# Fitting a nanobody to enoyl-[acyl-carrier-protein] reductase

A glutamate stands out at this site on enoyl-[acyl-carrier-protein] reductase from the Terrabacteria group, placing a charge at the end of a largely hydrophobic helix face. All structures and outcomes here are computed, and none has been checked by experiment.

Target: MKNYTTVGVSKAAVEALTRYLAVELAEKGIVVNAVSGGAVDTDALTHFPNRDELLADAANRTPAGRIVEAEDLANTVLFLLSKEAQMIRGQTIIVDGGISLLT

Starting nanobody: EVQLVESGGGLVQTGGSLRLSCTASGSISNYYLMGWYRQVPGTQYELVAGILSSGRTYYEDSVKGRFTISRDNAKNTLYLQMNSLKPEDTGMYYCAGVRGLIVVPSWGQGTQVTVSS

The predicted pose of the binder on its target:
């Protein structure tokens, strides 16, 4: 369900590892951050027969007025890897249109 | 673990062209962002060009119009076509991919590009 590609680690573990790697790799000039799409797993929703209703409900709850898409995350990652973002280090960036803030 | 191996570097005169290749030991379809970085020794890595899984591209301002990034998922290969090369393009070029939540690109060992006057 979650989009982690490795062993299923907790969100807290990802945040801690991100900070550790950011410090360890800084002297090599490598910038490290983490990016998360929040709690909505849009790929998993495509497998349910009522997916259109579920997606509409999520979009209505999202402050930005639509659910996050893979392109939104990729755009943030591209920025985080640019030279303009080189002072952003060890951060976990939530890209979800604000939906996680309503809980 | 997918390994990335760069090739195609070399010595070229100003105004010349090179095509860099990056071959993966496994599928690259899971990378939502792939790109080319370059480094002059002792400096920070610079993202030169990137390509998203959607096919959208990014280019650093100094290479726009001269460099073209592309990917071939069937061949597990990322390309960088470099035209109108300048001495300031000299550096070690690295292929990188991002597929996890932690944005640490997987890196190859690099291929040297040297542009002579």
């Amino acid at each position: 369900m979650k989009n982690y590609t490795t062993v299923g680690v907790s969100k807290a573990a990802v945040e801690a590892l991100t900070r550790y790697l950011a410090v360890e790799l800084a002297e090599k000039g490598i910038v490290v951050n983490a990016v998360s799409g929040g709690a909505v797993d849009t790929d998993a929703l495509t497998h349910f027969p009522n997916r259109d209703e579920l997606l509409a409900d999520a979009a209505n709850r999202t402050p930005a007025g639509r659910i996050v898409e893979a392109e939104d995350l990729a755009n943030t990652v591209l920025f985080l890897l640019s030279k303009e973002a080189q002072m952003i280090r060890g951060q976990t960036i939530i890209v979800d249109g604000g939906i996680s803030l309503l809980t | 673990e997918v390994q990335l191996v760069e090739s195609g570097g070399g010595l070229v005169q100003t105004g010349g062209s090179l095509r860099l290749s990056c071959t993966a030991s496994g599928s690259i379809s899971n990378y939502y962002l792939m790109g080319w970085y370059r480094q002059v020794p002792g400096t920070q890595y610079e993202l030169v060009a990137g390509i998203l899984s959607s096919g959208r591209t990014y280019y650093e301002d100094s290479v726009k119009g001269r460099f073209t990034i592309s990917r071939d998922n069937a061949k597990n290969t990322l390309y960088l076509q470099m035209n109108s090369l300048k001495p300031e393009d000299t550096g070690m070029y690295y292929c990188a991919g991002v597929r996890g939540l932690i944005v640490v690109p997987s890196w190859g060992q690099g291929t040297q590009v040297t542009v002579s006057s």

Numbering runs sequentially along each chain, without an antibody scheme. The nanobody's binding loops CDR1 and CDR2 meet the target helix running from that glutamate, Glu71, to Leu81, while CDR3 pairs with the target backbone at Asn33 and Val35. Every mutation is in the nanobody, and each mutant is compared with its parent, the best design so far.

## CDR1 and CDR2 at the helix

Q: Leu33 touches target Leu78, while Asn30 and Ser53 have no steady partners. Which way does predicted binding move with Asn30 to Ser, Leu33 to Val and Ser53 to Arg?

A: Upward, and this mutant becomes the parent. Val33 meets target Ala74 and Val77, while Ser30 and Arg53 stay free. Leu52, Tyr58 and Val98 gain contacts with target Asn75, Ser82 and Val77, respectively. The shorter valine may let the loops settle closer, though its effect is not isolated.

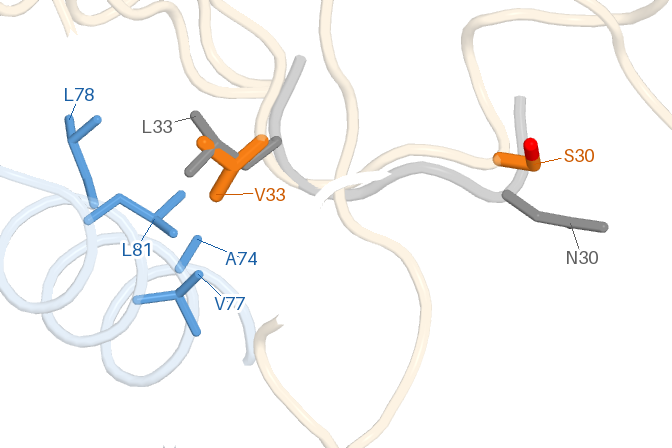
Leu33 to Val and Asn30 to Ser, old side chains gray and new orange, with target Ala74, Val77 and Leu78 in blue. Here and below, any dashes link polar atoms that lie close in one sampled model; only those that persist from model to model count as bonds in the text.

Q: Leu52 rests against target Ala74, Asn75 and Leu78, and Ser54 hydrogen-bonds to target Glu71. Is Leu52 to Tyr with Ser54 to Asp predicted to strengthen or weaken binding?

A: To weaken it greatly. No reliable binding position emerges. Tyrosine may crowd the helix, and aspartate may repel the glutamate.

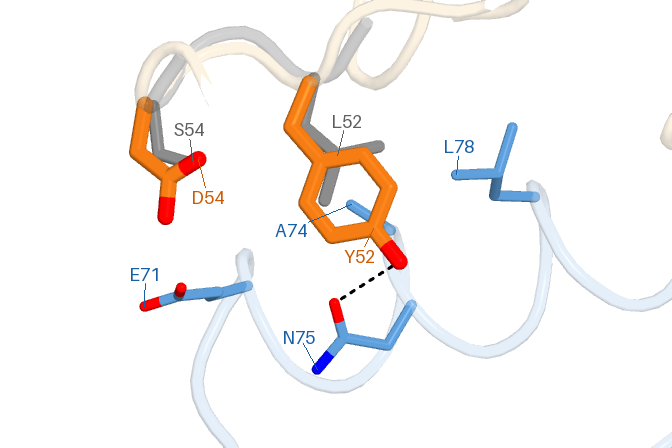
Leu52 to Tyr and Ser54 to Asp, with target Glu71, Ala74, Asn75 and Leu78.

Q: Tyr32 touches target Ala74 and Val77, and Leu52 covers target Ala74, Asn75 and Leu78. Would Tyr32 to Ile with Leu52 to Thr be expected to bind less well than the parent?

A: No, better, and both mutations carry forward. Ile32 keeps the same partners, Thr52 retains target Ala74 and Leu78, and Val33 now reaches that leucine too. Compact, branched side chains seem to suit this helix.

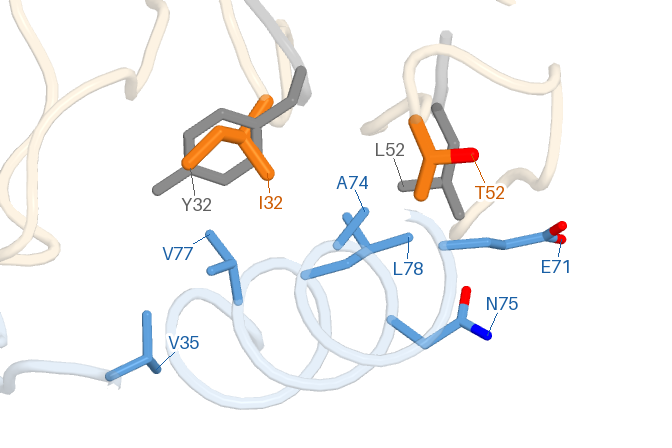
Leu52 to Thr and Tyr32 to Ile, with target Ala74, Val77 and Leu78.

## The strand edge and CDR2

Q: Leu101 shares a backbone hydrogen bond with target Val35, and Ile102 nestles among target Val14, Leu17 and Leu21. Where does predicted binding go with Leu101 to Tyr and Ile102 to Asp?

A: Sharply downward. The nanobody shifts, both positions lose contact, and Val103 loses its backbone bond to target Asn33. A likely cause is the cost of putting a charge in a hydrophobic patch.

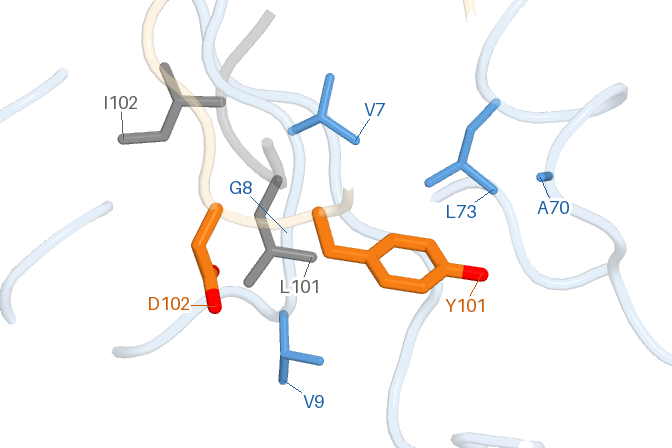
Ile102 to Asp and Leu101 to Tyr, the parent overlaid on the new pose, with target Val7, Gly8 and Val9.

Q: Thr52 touches target Ala74 and Leu78, Ser54 bonds to target Glu71, and Leu101 pairs with target Val35. Are Thr52 to Tyr, Ser54 to Gly and Leu101 to His predicted to strengthen or weaken binding?

A: To weaken it severely. The mutant cannot be placed with confidence. Both mutants with Tyr52 behave this way, suggesting the ring is too large, although neither tests it alone.

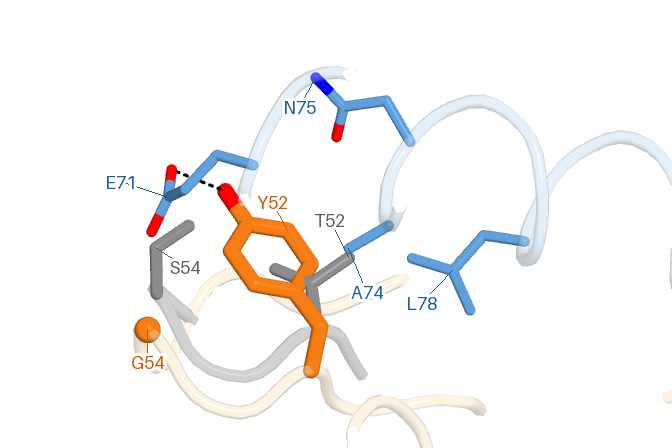
Thr52 to Tyr and Ser54 to Gly, with target Glu71, Ala74 and Leu78.

Q: Arg56 forms a salt bridge with target Glu71, and Thr57 grazes target Leu78. Would Arg56 to Leu with Thr57 to Val be expected to bind less well?

A: No, about as well, so the parent stays. Leu56 lies against target Asn75, and Val57 remains peripheral. The salt bridge may be worth little, or the new packing may offset its loss.

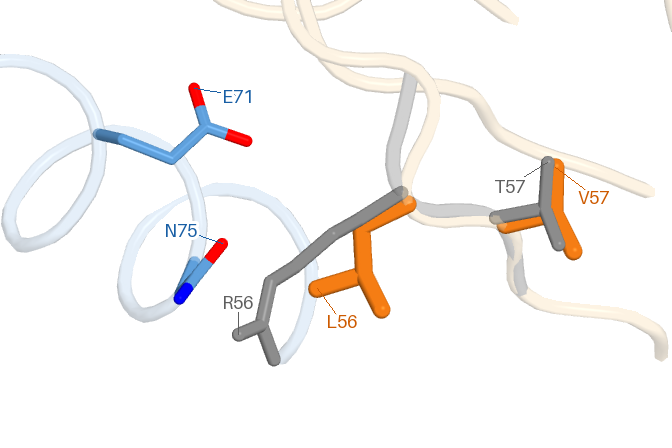
Arg56 to Leu and Thr57 to Val, with target Glu71 and Asn75.

Q: Val33 contacts target Ala74, Val77 and Leu78, and Arg56 pairs with target Glu71. Tyr58 touches target Leu78 and Ser82 and hydrogen-bonds to Glu84. Which way do Val33 to Leu, Arg56 to Thr and Tyr58 to Trp move predicted binding?

A: Far downward, leaving no dependable pose. Added bulk around target Leu78 may be responsible, but the starting design accommodates Leu33, so that residue is an incomplete explanation.

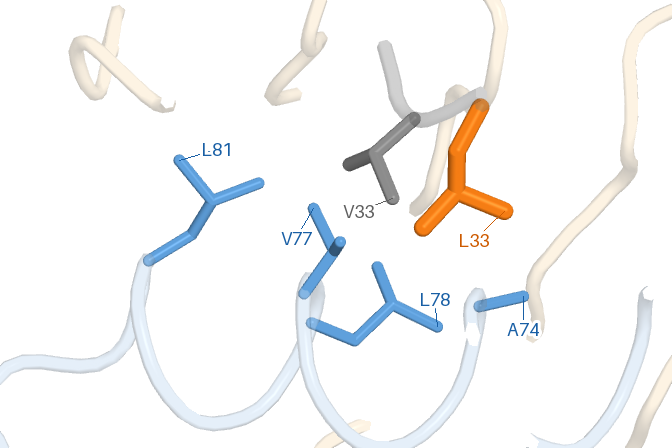
Val33 to Leu, with target Ala74, Val77, Leu78 and Leu81.

## CDR3 and its hydrophobic neighbours

Q: Val98 and Val103 both touch target Val77 and Leu81. Val103 also lines target Asn33 through Val35, and Val104 meets target Val32. Are Val98 to Leu, Val103 to Thr and Val104 to His predicted to strengthen or weaken binding?

A: To weaken it greatly. Without a trustworthy pose, contacts cannot explain why. Polar groups in greasy surroundings, or crowding at position 98, are plausible causes.

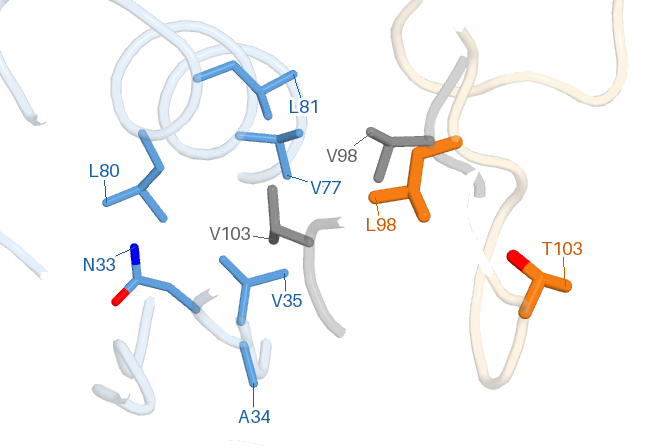
Val103 to Thr and Val98 to Leu, overlaid on the parent's pose, with target Asn33, Val77 and Leu81.

Q: Ser54 hydrogen-bonds to target Glu71, and Val104 touches target Val32. Would Ser54 to Gly with Val104 to Leu be expected to bind less well?

A: No, better, and this becomes the parent. Gly54 bonds to the glutamate through its backbone, Leu104 reaches target Leu25, and Val103 trades target Val35 for Leu80. Leucine's reach and glycine's flexibility could each contribute.

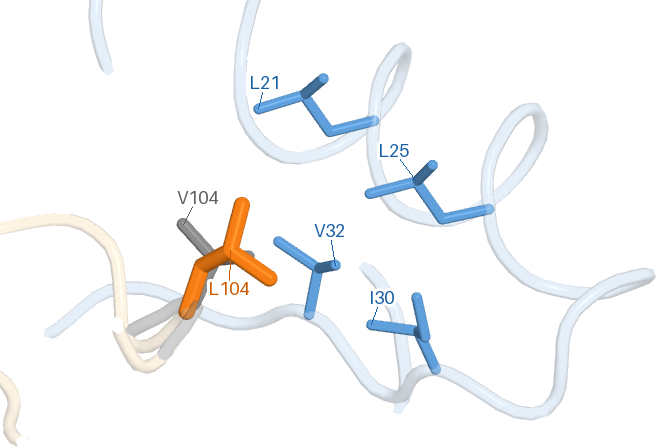
Val104 to Leu, with target Leu21, Leu25, Ile30 and Val32.

Q: Thr52 now hydrogen-bonds to target Glu71 besides touching Ala74 and Leu78, and Ile102 meets target Leu17 and Leu21. Where does predicted binding go with Thr52 to Asn and Ile102 to Trp?

A: Steeply downward. Asn52 bonds to target Asn75, giving up Glu71 and Leu78. Trp102 touches target Val14, Leu17 and Thr18 but loses Leu21. The new contacts apparently fail to replace the old.

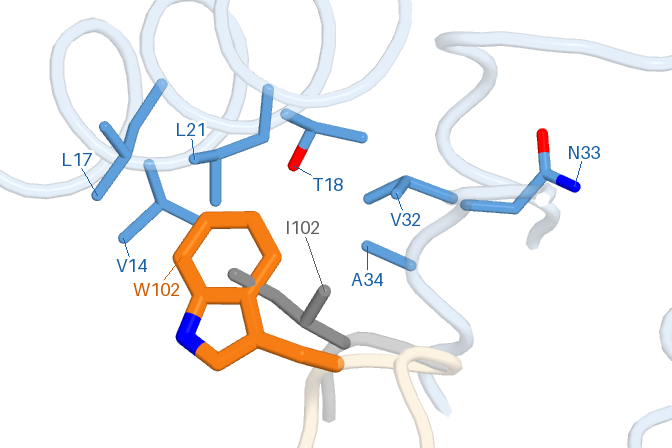
Ile102 to Trp, with target Val14, Leu17, Thr18 and Leu21.

Q: Gly54 and Leu101 bond through their backbones to target Glu71 and Val35, respectively. Is Gly54 to His with Leu101 to Val predicted to strengthen or weaken binding?

A: Neither; it stays about the same, and the parent stands. His54 hydrogen-bonds to target Glu71 and Asn75, while Val101 keeps the backbone bond and adds target Val14. Losses elsewhere, including Thr52's hydrogen bond, may cancel these gains.

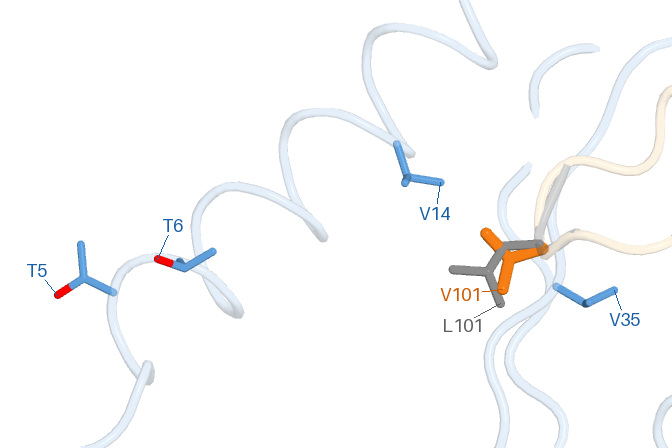
Leu101 to Val, with target Val14 and Val35.

Q: Tyr58 touches target Leu78 and Ser82. Val103 pairs with the backbone of target Asn33 and sits among Ala34, Val77, Leu80 and Leu81. Would Tyr58 to Glu with Val103 to Gln be expected to bind less well?

A: Yes, far less well. Glu58 still touches target Leu78, but the nanobody shifts, Gln103 disengages and Leu101 loses its backbone bond. Polar glutamine probably suits this hydrophobic cluster poorly.

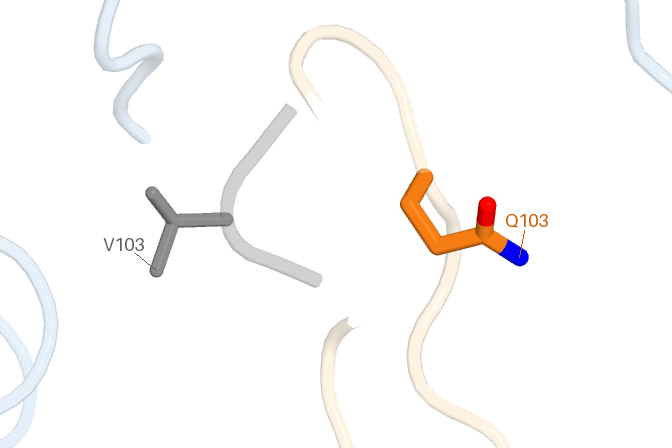
Val103 to Gln, with the parent overlaid on the new pose.

## The helix face and its rim

Q: Thr52 and Gly54 both bond to target Glu71, and Thr52 also touches target Ala74 and Leu78. Which way does predicted binding move with Thr52 to Val and Gly54 to His?

A: Downward. Val52 keeps the packing and His54 touches the glutamate, but neither hydrogen-bonds to it. Since His54 is tolerated in an earlier mutant, the missing threonine hydroxyl is the likelier cause.

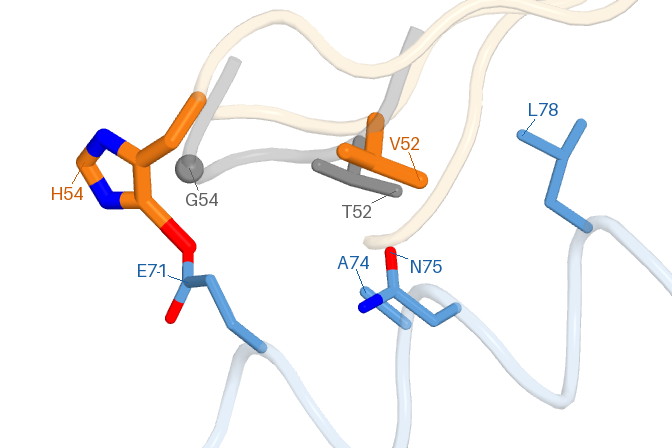
Thr52 to Val and Gly54 to His, with target Glu71, Ala74 and Leu78.

Q: Ile32 contacts target Ala74, and Thr57 brushes target Leu78. Is Ile32 to Leu with Thr57 to Pro predicted to strengthen or weaken binding?

A: Neither appreciably, so the parent remains. Leu32 keeps its partner, Pro57 has none, and Val103 regains target Val35. A conservative swap and a peripheral change seem to disturb little.

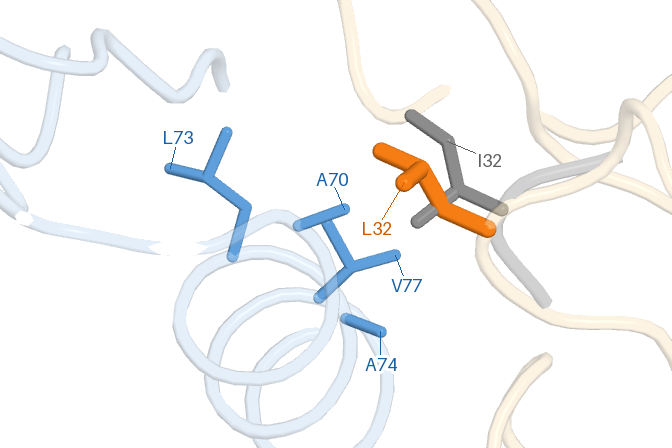
Ile32 to Leu, with target Ala70, Leu73, Ala74 and Val77.

Q: Ile32 meets target Ala74, while Gly50 and Thr57 only skim target Leu78. Would Ile32 to Val, Gly50 to Pro and Thr57 to Val give weaker predicted binding?

A: Yes, much weaker. Nanobody Val32 touches target Ala74 and Val77, and Val57 is free. Pro50 meets target Leu78, while Tyr58 loses both that residue and target Ser82. Proline may distort the base of CDR2.

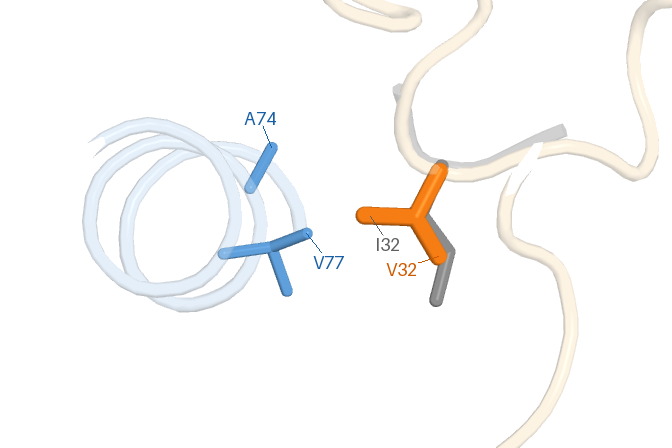
Ile32 to Val, with target Ala74 and Val77.

Q: Ser29 has no steady partner, Arg56 now only grazes the helix, and Val103 bridges target Asn33 and the cluster around Leu81. Where do Ser29 to Leu, Arg56 to Ser and Val103 to Pro send predicted binding?

A: Far downward. Leu29 stays free and Ser56 bonds to target Asn75, but Pro103 loses contact and Leu101's backbone bond disappears. Proline lacks an amide hydrogen, which probably undermines the strand pairing.

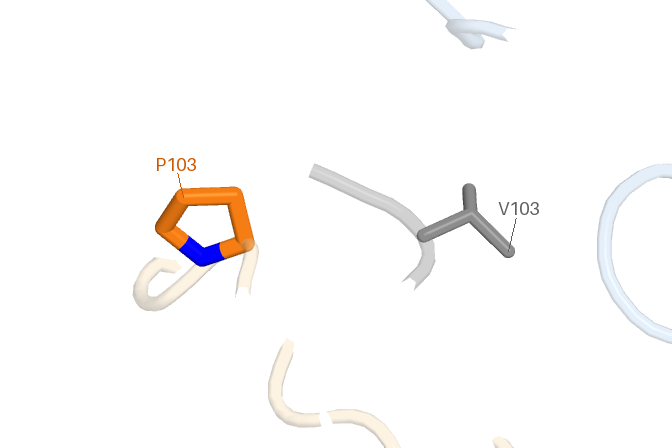
Val103 to Pro, with the parent overlaid on the new pose.

Q: Arg53 lightly touches target Glu71, to which Gly54's backbone bonds. Is Arg53 to Ala with Gly54 to Tyr predicted to strengthen or weaken binding?

A: Neither; it stays roughly level, and the parent is kept. Ala53 is free, while Tyr54 lies across target Ala70, Glu71 and Ala74. That packing may balance the lost hydrogen bonds from positions 52 and 54.

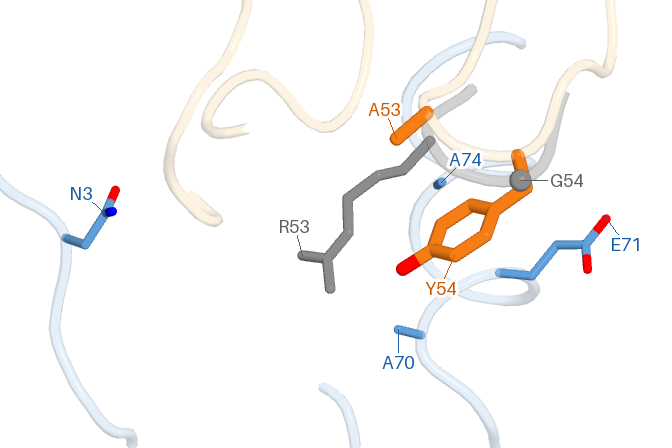
Gly54 to Tyr and Arg53 to Ala, with target Ala70, Glu71 and Ala74.

Q: Val33 covers target Ala74, Val77 and Leu78, Gly54 bonds to target Glu71, and Tyr58 touches target Leu78 and Ser82. Would Val33 to Gly, Gly54 to Ala and Tyr58 to Ile give weaker predicted binding?

A: Yes, far weaker. Gly33 scarcely reaches target Leu78, Ala54 touches the glutamate without bonding, and Ile58 keeps only target Leu78. Removing the valine probably leaves a gap, though the other mutations may contribute.

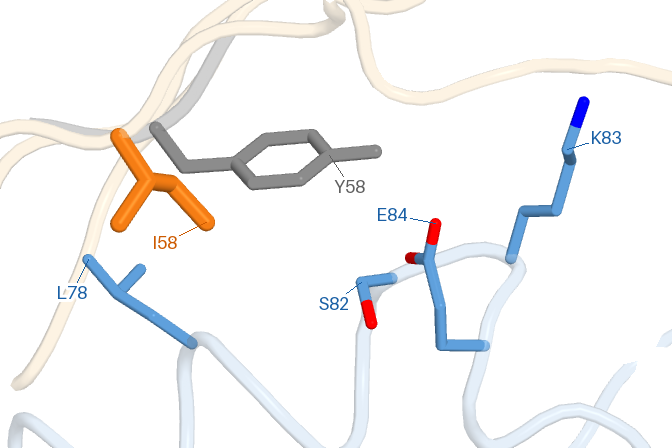
Tyr58 to Ile, with target Leu78, Ser82, Lys83 and Glu84.

## The whole interface

The best design combines Asn30 to Ser, Tyr32 to Ile, Leu33 to Val, Leu52 to Thr, Ser53 to Arg, Ser54 to Gly and Val104 to Leu. It is predicted to bind far better than the start, with moderate confidence in its modelled interface.

Final nanobody: EVQLVESGGGLVQTGGSLRLSCTASGSISSYIVMGWYRQVPGTQYELVAGITRGGRTYYEDSVKGRFTISRDNAKNTLYLQMNSLKPEDTGMYYCAGVRGLIVLPSWGQGTQVTVSS

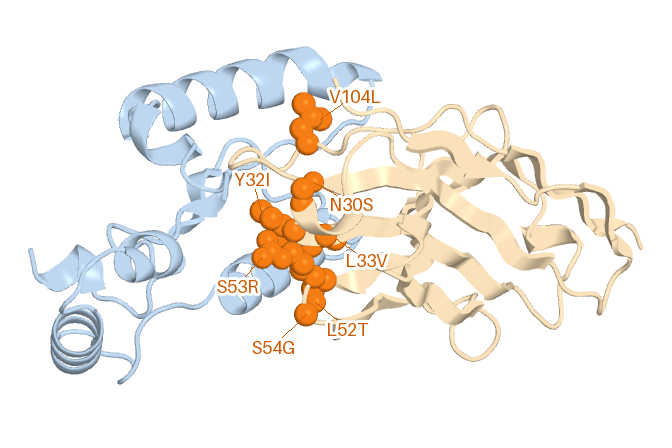
The final complex, target pale blue and nanobody pale orange, with side chains that differ from the start as orange spheres.

Because mutations come in groups, individual preferences are inferences. In CDR3, the predictions favor backbone pairing from positions 101 and 103 to target Val35 and Asn33, supported by aliphatic Val98, Ile102, Val103 and Leu104. Against the helix, they favor Ile or Leu at 32, compact Val33, Tyr58 beside target Leu78, and Thr52, which both packs and hydrogen-bonds to target Glu71. Nanobody positions 53, 54, 56 and 57 appear more forgiving.

The predictions argue against charged or polar residues at 102 and 103, large rings at 52 and 102, proline at 50 or 103, and removing the side chain at 33.